Editing a nanobody against a putative endoribonuclease L-PSP

The target, putative endoribonuclease L-PSP: MSRQVVSTNNAPAALGPYSQAIVSDVFVFVSGQIPINPASGQIESEDIVGQTKQVLKNLEAILIASGSSIANVVKTTCFLNDINEWPAMNDVYGKVFHTDPPARSAFEVGKLPKDAKIEIEAIARLNSKSSA

The starting nanobody, numbered sequentially rather than by an antibody scheme: EVQLQESGGGLVQAGGSLRLSCAASGSIDDDYRRGWYRQAPGKQREVVAVIYGDGTTLYVDSVKGRFTISRDNAKNTVYLQMNSLKPEDTAVYYCNVSDLFDPGDQEWGKGTLVTVSS

Structure prediction before any mutation:
Amino acid sequence: MSRQVVSTNNAPAALGPYSQAIVSDVFVFVSGQIPINPASGQIESEDIVGQTKQVLKNLEAILIASGSSIANVVKTTCFLNDINEWPAMNDVYGKVFHTDPPARSAFEVGKLPKDAKIEIEAIARLNSKSSA
Amino acid sequence: EVQLQESGGGLVQAGGSLRLSCAASGSIDDDYRRGWYRQAPGKQREVVAVIYGDGTTLYVDSVKGRFTISRDNAKNTVYLQMNSLKPEDTAVYYCNVSDLFDPGDQEWGKGTLVTVSS
């Protein structure tokens, strides 16, 4: 049995019937992250650049708590409130996923929770078993 | 150019404690994250703990509750307090200073060996 629920106070709490992430075998499935600052419980930045930064910090916190890392992400899905902001989102995203980037979907959606501009979910692999 | 130097490694019995220090040769931007990574023989380097500029600390699950990362900005030093050590913690420990959003702007220490005997 290798299904584990991941929970960390360093990312937004799960406010509903979902987990921040699930580890199953060698994979980590991370719930879509919106740009809530976990300390304040609020979206602190008003623009796409700051919101993307917060989303990527939230992803990193969950990945590390899962026994994974940004470098082990293999797939992302990026949900945008406004596709015209894609280039600015992509600039921040590309700085984090800079080497051998994960497979990706990115597209516009009708509305995101708390009027967020961006939500990103991820699939990653666990760090090497011999490293854990 | 800022250089990082780890100290505090050594041989310790399982259940014991060590405190690692990482001193920087100069001032480091407060917004940079500091981290500890480790590499066991024949393995890839892995993240152990990270501290962000705002004080947020992140730990890999295998060390959570046992290790504590902290920093002293006045001394340009980051620490890793390692308690309840296990043989699995045996590795070379490296400190890193980096910006998640600027991948070319990072520095690594040369590493300090931690050996945990049973």

The site centers on the target's helical stretches from Lys53 to Ala65 and Val92 to Val96, bordered by loop residues such as Asn10 and His98. Every structure and binding verdict here comes from computation, not experiment. Each design edits the template, the best nanobody so far.

What happens if Phe101 in CDR3 goes to Leu?

Prediction: Affinity falls sharply. Phe101 lies against the target's Lys53, Leu56, Lys57, Val92 and Val96, whereas the Leu variant cannot be placed reliably. Leucine is also hydrophobic, so the ring's size and flatness probably matter.

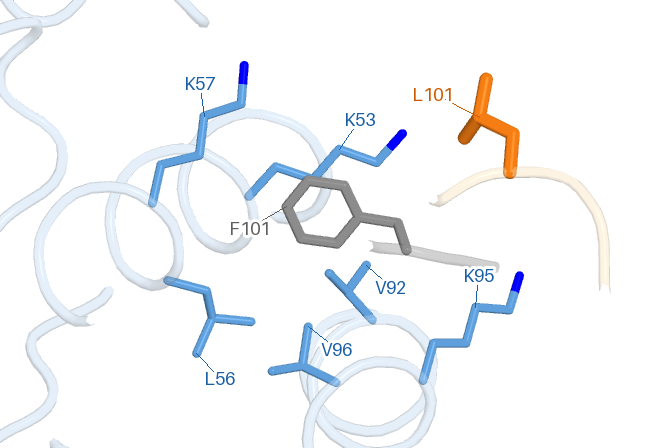
Phe101 (gray) to Leu (orange), overlaid on the template's pose, with target residues including Leu56, Val92 and Val96 in blue. Only one of the repeated predictions is pictured each time, with dashes for its possible hydrogen bonds; a bond that most other predictions lack is treated as absent in the text.

What about Leu58 to Asn with Tyr59 to Phe, both in CDR2?

Prediction: This design scores far below the template. Leu58 touches the target's Asn10, Ala61 and Ile64; Asn keeps only the last two. Either ring at 59 just grazes the target. A polar amide may suit this nonpolar patch poorly, though neither edit is tested alone.

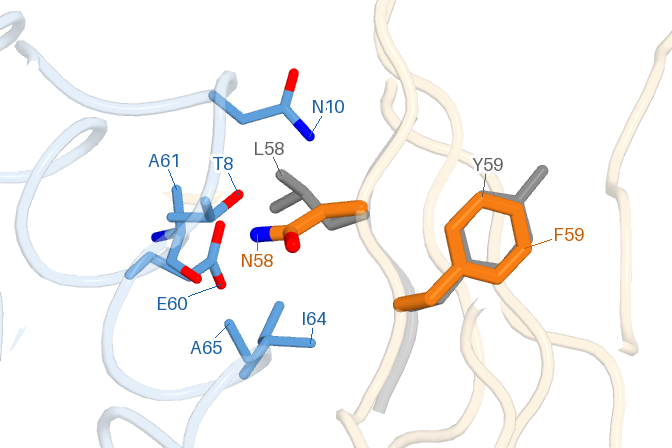
Leu58 to Asn and Tyr59 to Phe, with target Asn10, Ala61, Ile64 and Ala65.

Suppose Leu58 goes to Pro and Phe101 to His?

Prediction: Binding is predicted to be greatly impaired. No dependable pose emerges. Proline constrains the backbone and histidine is more polar than phenylalanine, so either could disturb the original hydrophobic packing.

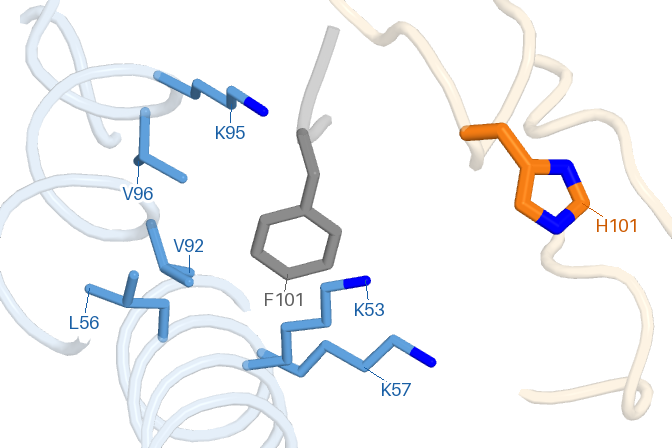
Phe101 to His, overlaid on the template's pose, with target Leu56, Val92 and Val96.

How does Tyr32 to Asp fare in CDR1?

Prediction: Affinity is essentially unchanged, and the template stays. Neither side chain makes lasting contact with the target, which probably explains why the added charge matters so little.

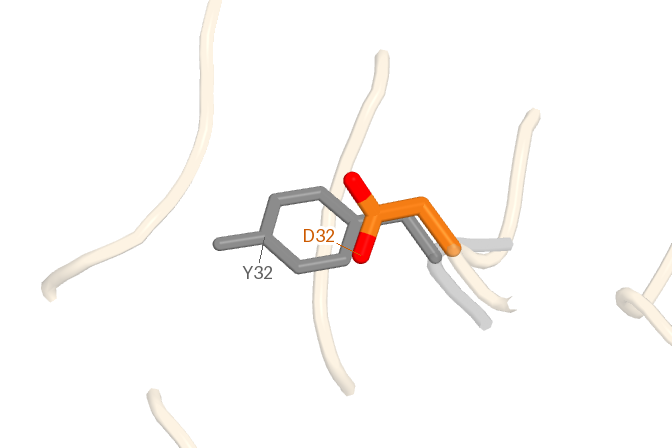
Tyr32 to Asp, with no target residue near enough to draw.

What follows from Thr56 to Gln with Tyr59 to Val in CDR2?

Prediction: Affinity falls. The pose shifts: position 56 trades packing on the target's Asn10 for a hydrogen bond to its Gln54, and Val59 forms a backbone hydrogen bond to Asn10. The binder's Thr57 loses its own bond to Asn10, while Phe101 and Pro103 leave the target's Lys57 and Lys95. The new bonds apparently fail to repay those losses.

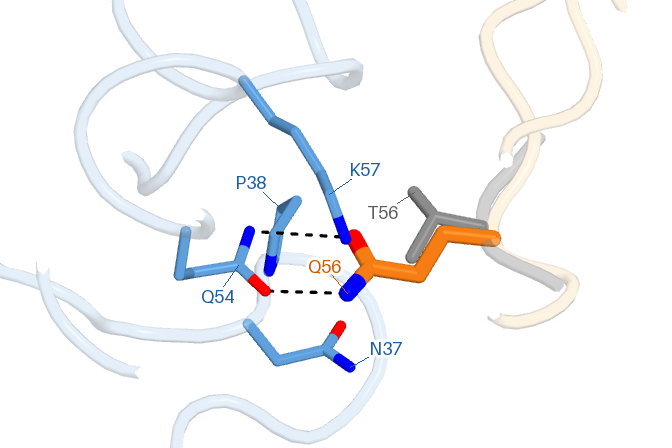
Thr56 to Gln, with the old binder overlaid on the new pose, near target Gln54 and Lys57.

What if Tyr52 in CDR2 goes to Gly?

Prediction: Binding is predicted to improve, and this becomes the template. Tyr52 rests on the target's Lys57 and hydrogen-bonds to its Glu60. Glycine does neither, but the binder's Leu100 now reaches both. Perhaps the ring fits awkwardly despite its contacts.

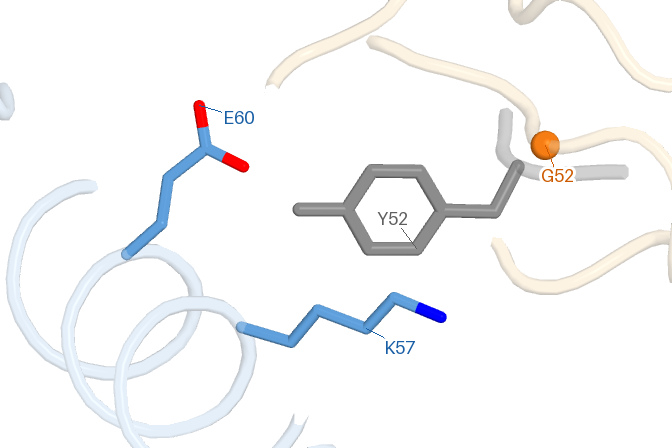
Tyr52 to Gly, with target Lys57 and Glu60.

How about Tyr59 to Arg with Leu100 to Met in CDR3?

Prediction: The pair scores well below the template. Met100 keeps leucine's contacts with the target's Lys57, Glu60 and Val96 and adds Leu56, while Arg59 remains peripheral. These contacts do not explain the drop.

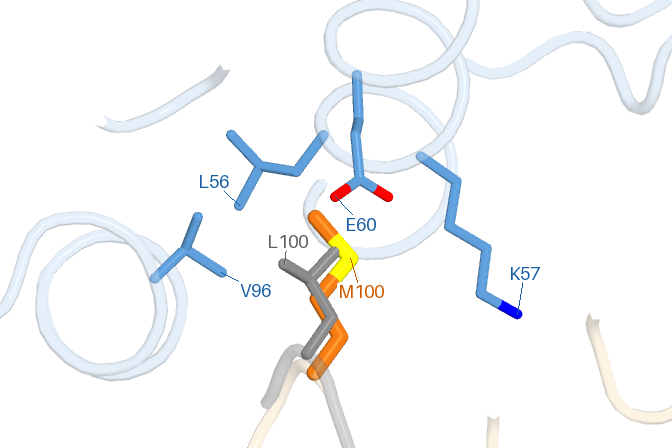
Leu100 to Met, with target Leu56, Lys57, Glu60 and Val96.

What does Pro103 to His do in CDR3?

Prediction: Affinity drops steeply. Proline nestles against the target's Lys95 and His98; histidine retains only His98. Proline's rigidity may also help shape the loop carrying Phe101.

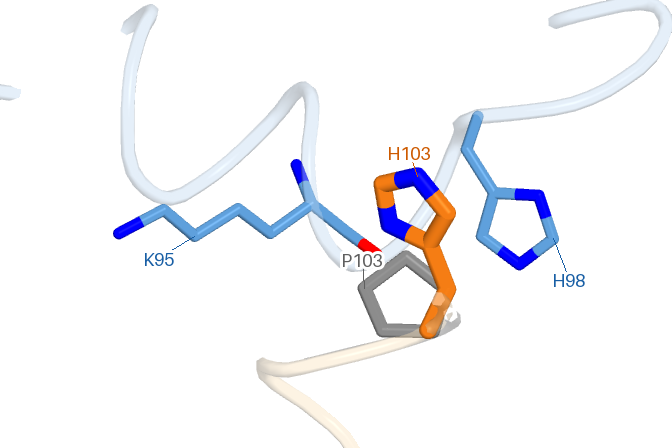
Pro103 to His, with target Lys95 and His98.

And Phe101 to Trp?

Prediction: Binding is predicted to be severely impaired. The pose becomes uncertain, so new contacts cannot be trusted. With both Leu and Trp faring badly, the hollow by the target's Leu56, Val92 and Val96 seems to select for shape as well as hydrophobicity.

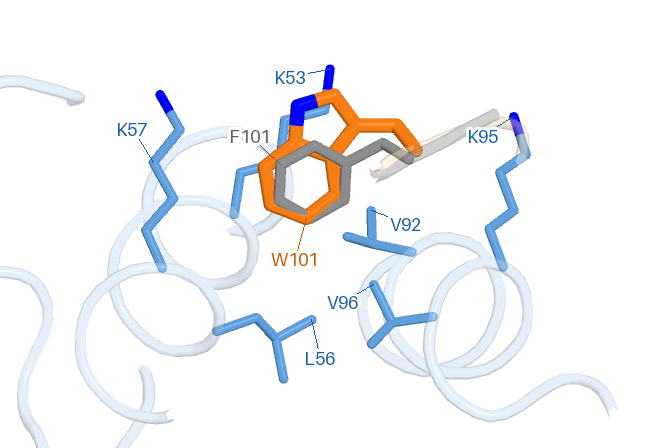
Phe101 to Trp, with target Leu56, Val92 and Val96.

What comes of Tyr32 to Met with Gly52 to Arg?

Prediction: Affinity rises, and both edits enter the template. Where glycine made no steady contact, Arg52 forms a salt bridge with the target's Glu60, lies along its Lys57 and hydrogen-bonds to that lysine's backbone, despite their like charges. The binder's Leu100 withdraws from both residues, while Leu58 gains Glu60. Met32 stays clear of the target, making Arg52 the likelier cause, though it is not tested alone.

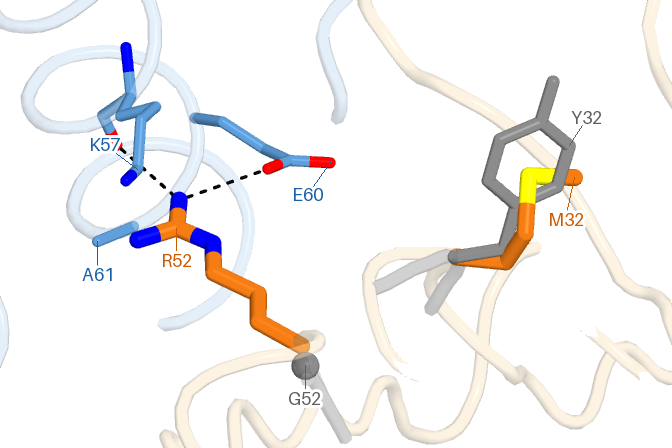
Gly52 to Arg and Tyr32 to Met, with target Lys57, Glu60 and Ala61.

Where does Arg33 to Tyr in CDR1, with Thr56 to Val, lead?

Prediction: It scores below the template. Arg33's salt bridge to the target's Glu60 gives way to a neutral hydrogen bond and packing, while Val56 still touches the target's Asn10. Framework Glu46 also loses a hydrogen bond to the backbone of target Ser128. The lost charge pair is a plausible cause.

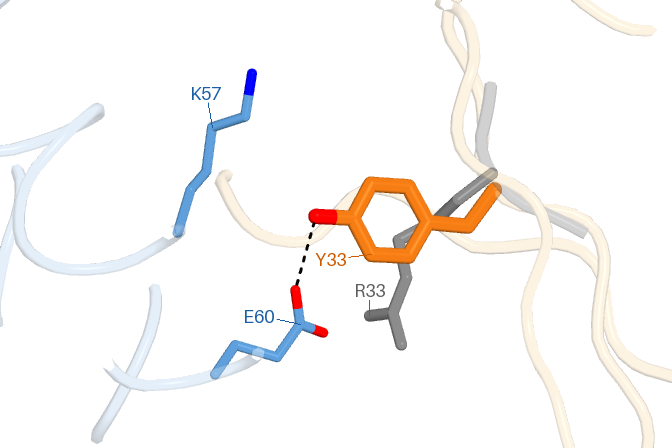
Arg33 to Tyr, with target Lys57 and Glu60.

What about Val50 to Leu with Leu58 to Glu in CDR2?

Prediction: Affinity falls a long way. Leu50 sits more fully on the target's Ile64 than valine does, but Glu58 leaves Ile64 and puts a negative charge near the target's Glu60. The binder's Arg52 and Glu46 also lose hydrogen bonds. Repulsion and poorer packing at 58 may both contribute.

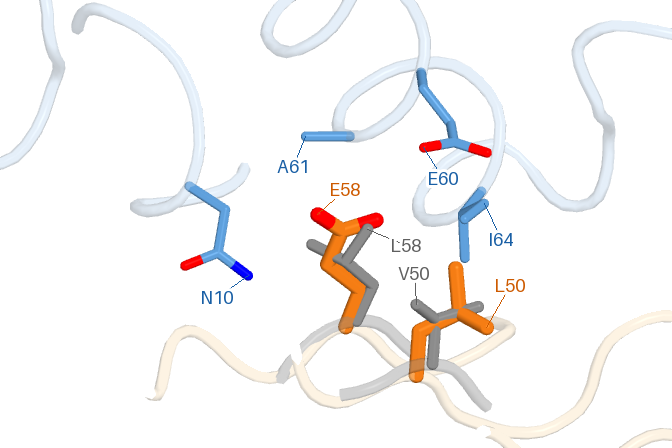
Leu58 to Glu and Val50 to Leu, with target Asn10, Glu60, Ala61 and Ile64.

Suppose Pro103 goes to Arg and Gly104 to Pro?

Prediction: This scores far beneath the template. Arg103 loses the target's Lys95 and only brushes its His98, while position 104 makes no steady contact either way. Moving the proline along probably reshapes CDR3.

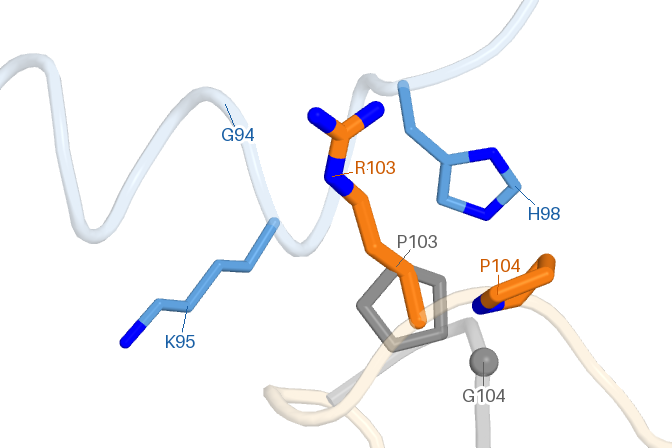
Pro103 to Arg and Gly104 to Pro, with target Gly94, Lys95 and His98.

What if Met32 goes to Gln and Asp105, in CDR3, to Ser?

Prediction: Affinity holds about level, and the template is retained. Neither position engages the target before or after, consistent with the earlier tolerance at 32.

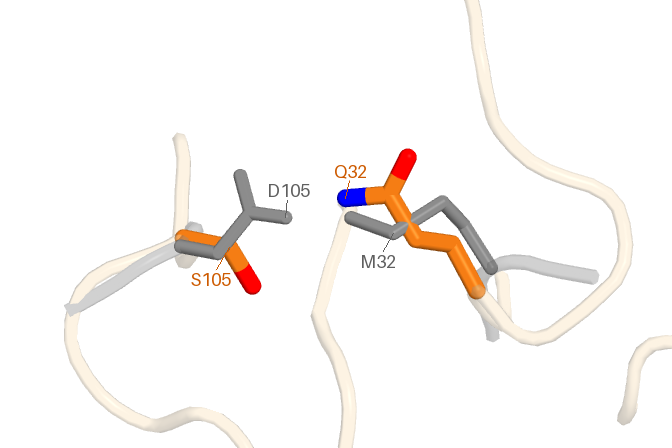
Met32 to Gln and Asp105 to Ser, with no target residue in drawing range.

How does Val50 to Thr with Phe101 to Ser fare?

Prediction: A large loss of binding is expected, and the complex cannot be modelled with confidence. Val50 only skims the target's Ile64, so replacing the well-packed ring with small, polar serine is the stronger suspect.

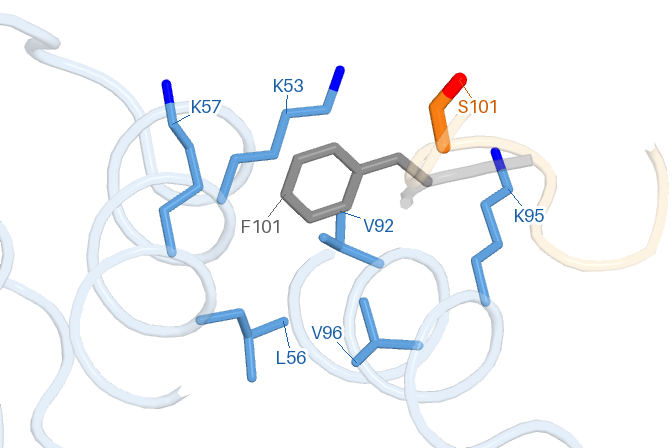
Phe101 to Ser, overlaid on the template's pose, with target Leu56, Val92 and Val96.

What happens with Arg52 to Tyr and Phe101 to Met?

Prediction: Affinity plunges, again without a trustworthy pose. Tyrosine cannot reproduce the salt bridge to the target's Glu60, and flexible methionine lacks the ring's shape. Their effects cannot be separated.

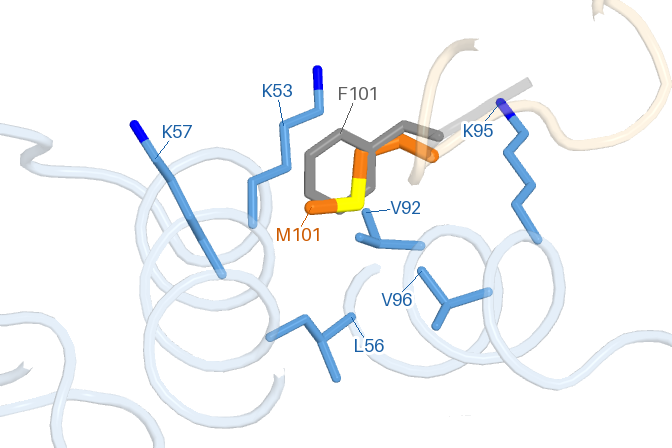
Phe101 to Met, with target Leu56, Val92 and Val96.

And Tyr59 to Leu with Phe101 to Gln?

Prediction: The design scores much lower than the template. Gln101 keeps the target's Lys53 and Val96 but loses Leu56, Lys57 and Val92, while Leu59 stays marginal. The polar side chain seems to fill the hollow poorly.

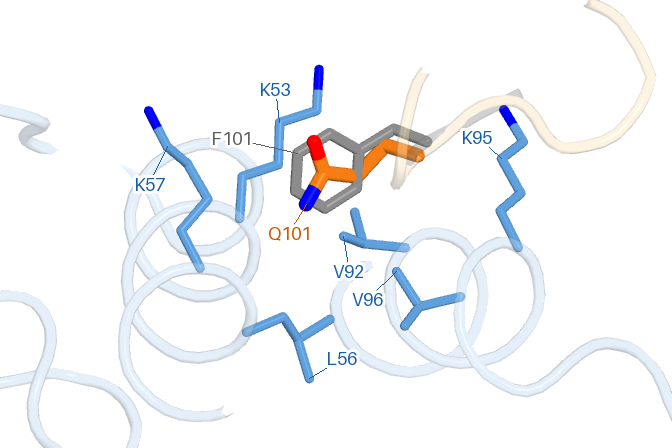
Phe101 to Gln, with target Lys53, Leu56, Val92 and Val96.

The best design differs from the start by Tyr32 to Met and Tyr52 to Arg, reached through Gly. It has a confident pose and far higher predicted affinity: EVQLQESGGGLVQAGGSLRLSCAASGSIDDDMRRGWYRQAPGKQREVVAVIRGDGTTLYVDSVKGRFTISRDNAKNTVYLQMNSLKPEDTAVYYCNVSDLFDPGDQEWGKGTLVTVSS

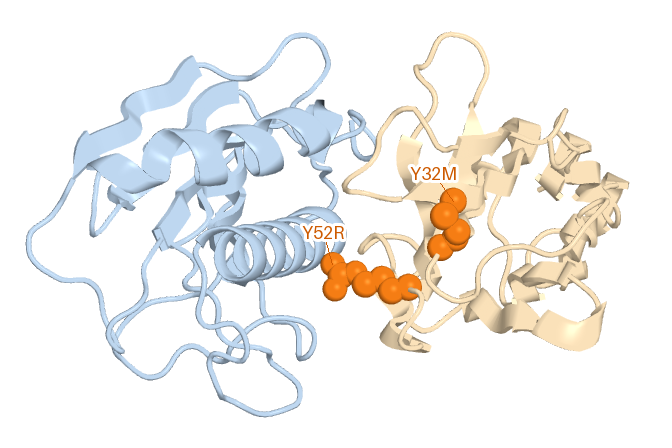
The final complex, with the target pale blue, the binder pale orange and side chains changed from the start as orange spheres.

What does this target want? The predictions favor Phe101 against the target's Leu56, Val92 and Val96, Pro103 beside its Lys95 and His98, and hydrophobic Leu58 over its Ala61 and Ile64. They favor positive side chains, Arg33 and Arg52, around the target's Glu60, with even glycine preferred to tyrosine at 52. Binder position 32 appears tolerant. They disfavor every tested replacement of Phe101 or Pro103, polar or acidic residues at 58, and the shifted pose that breaks binder Thr57's bond to target Asn10, though many of these warnings rest on paired edits.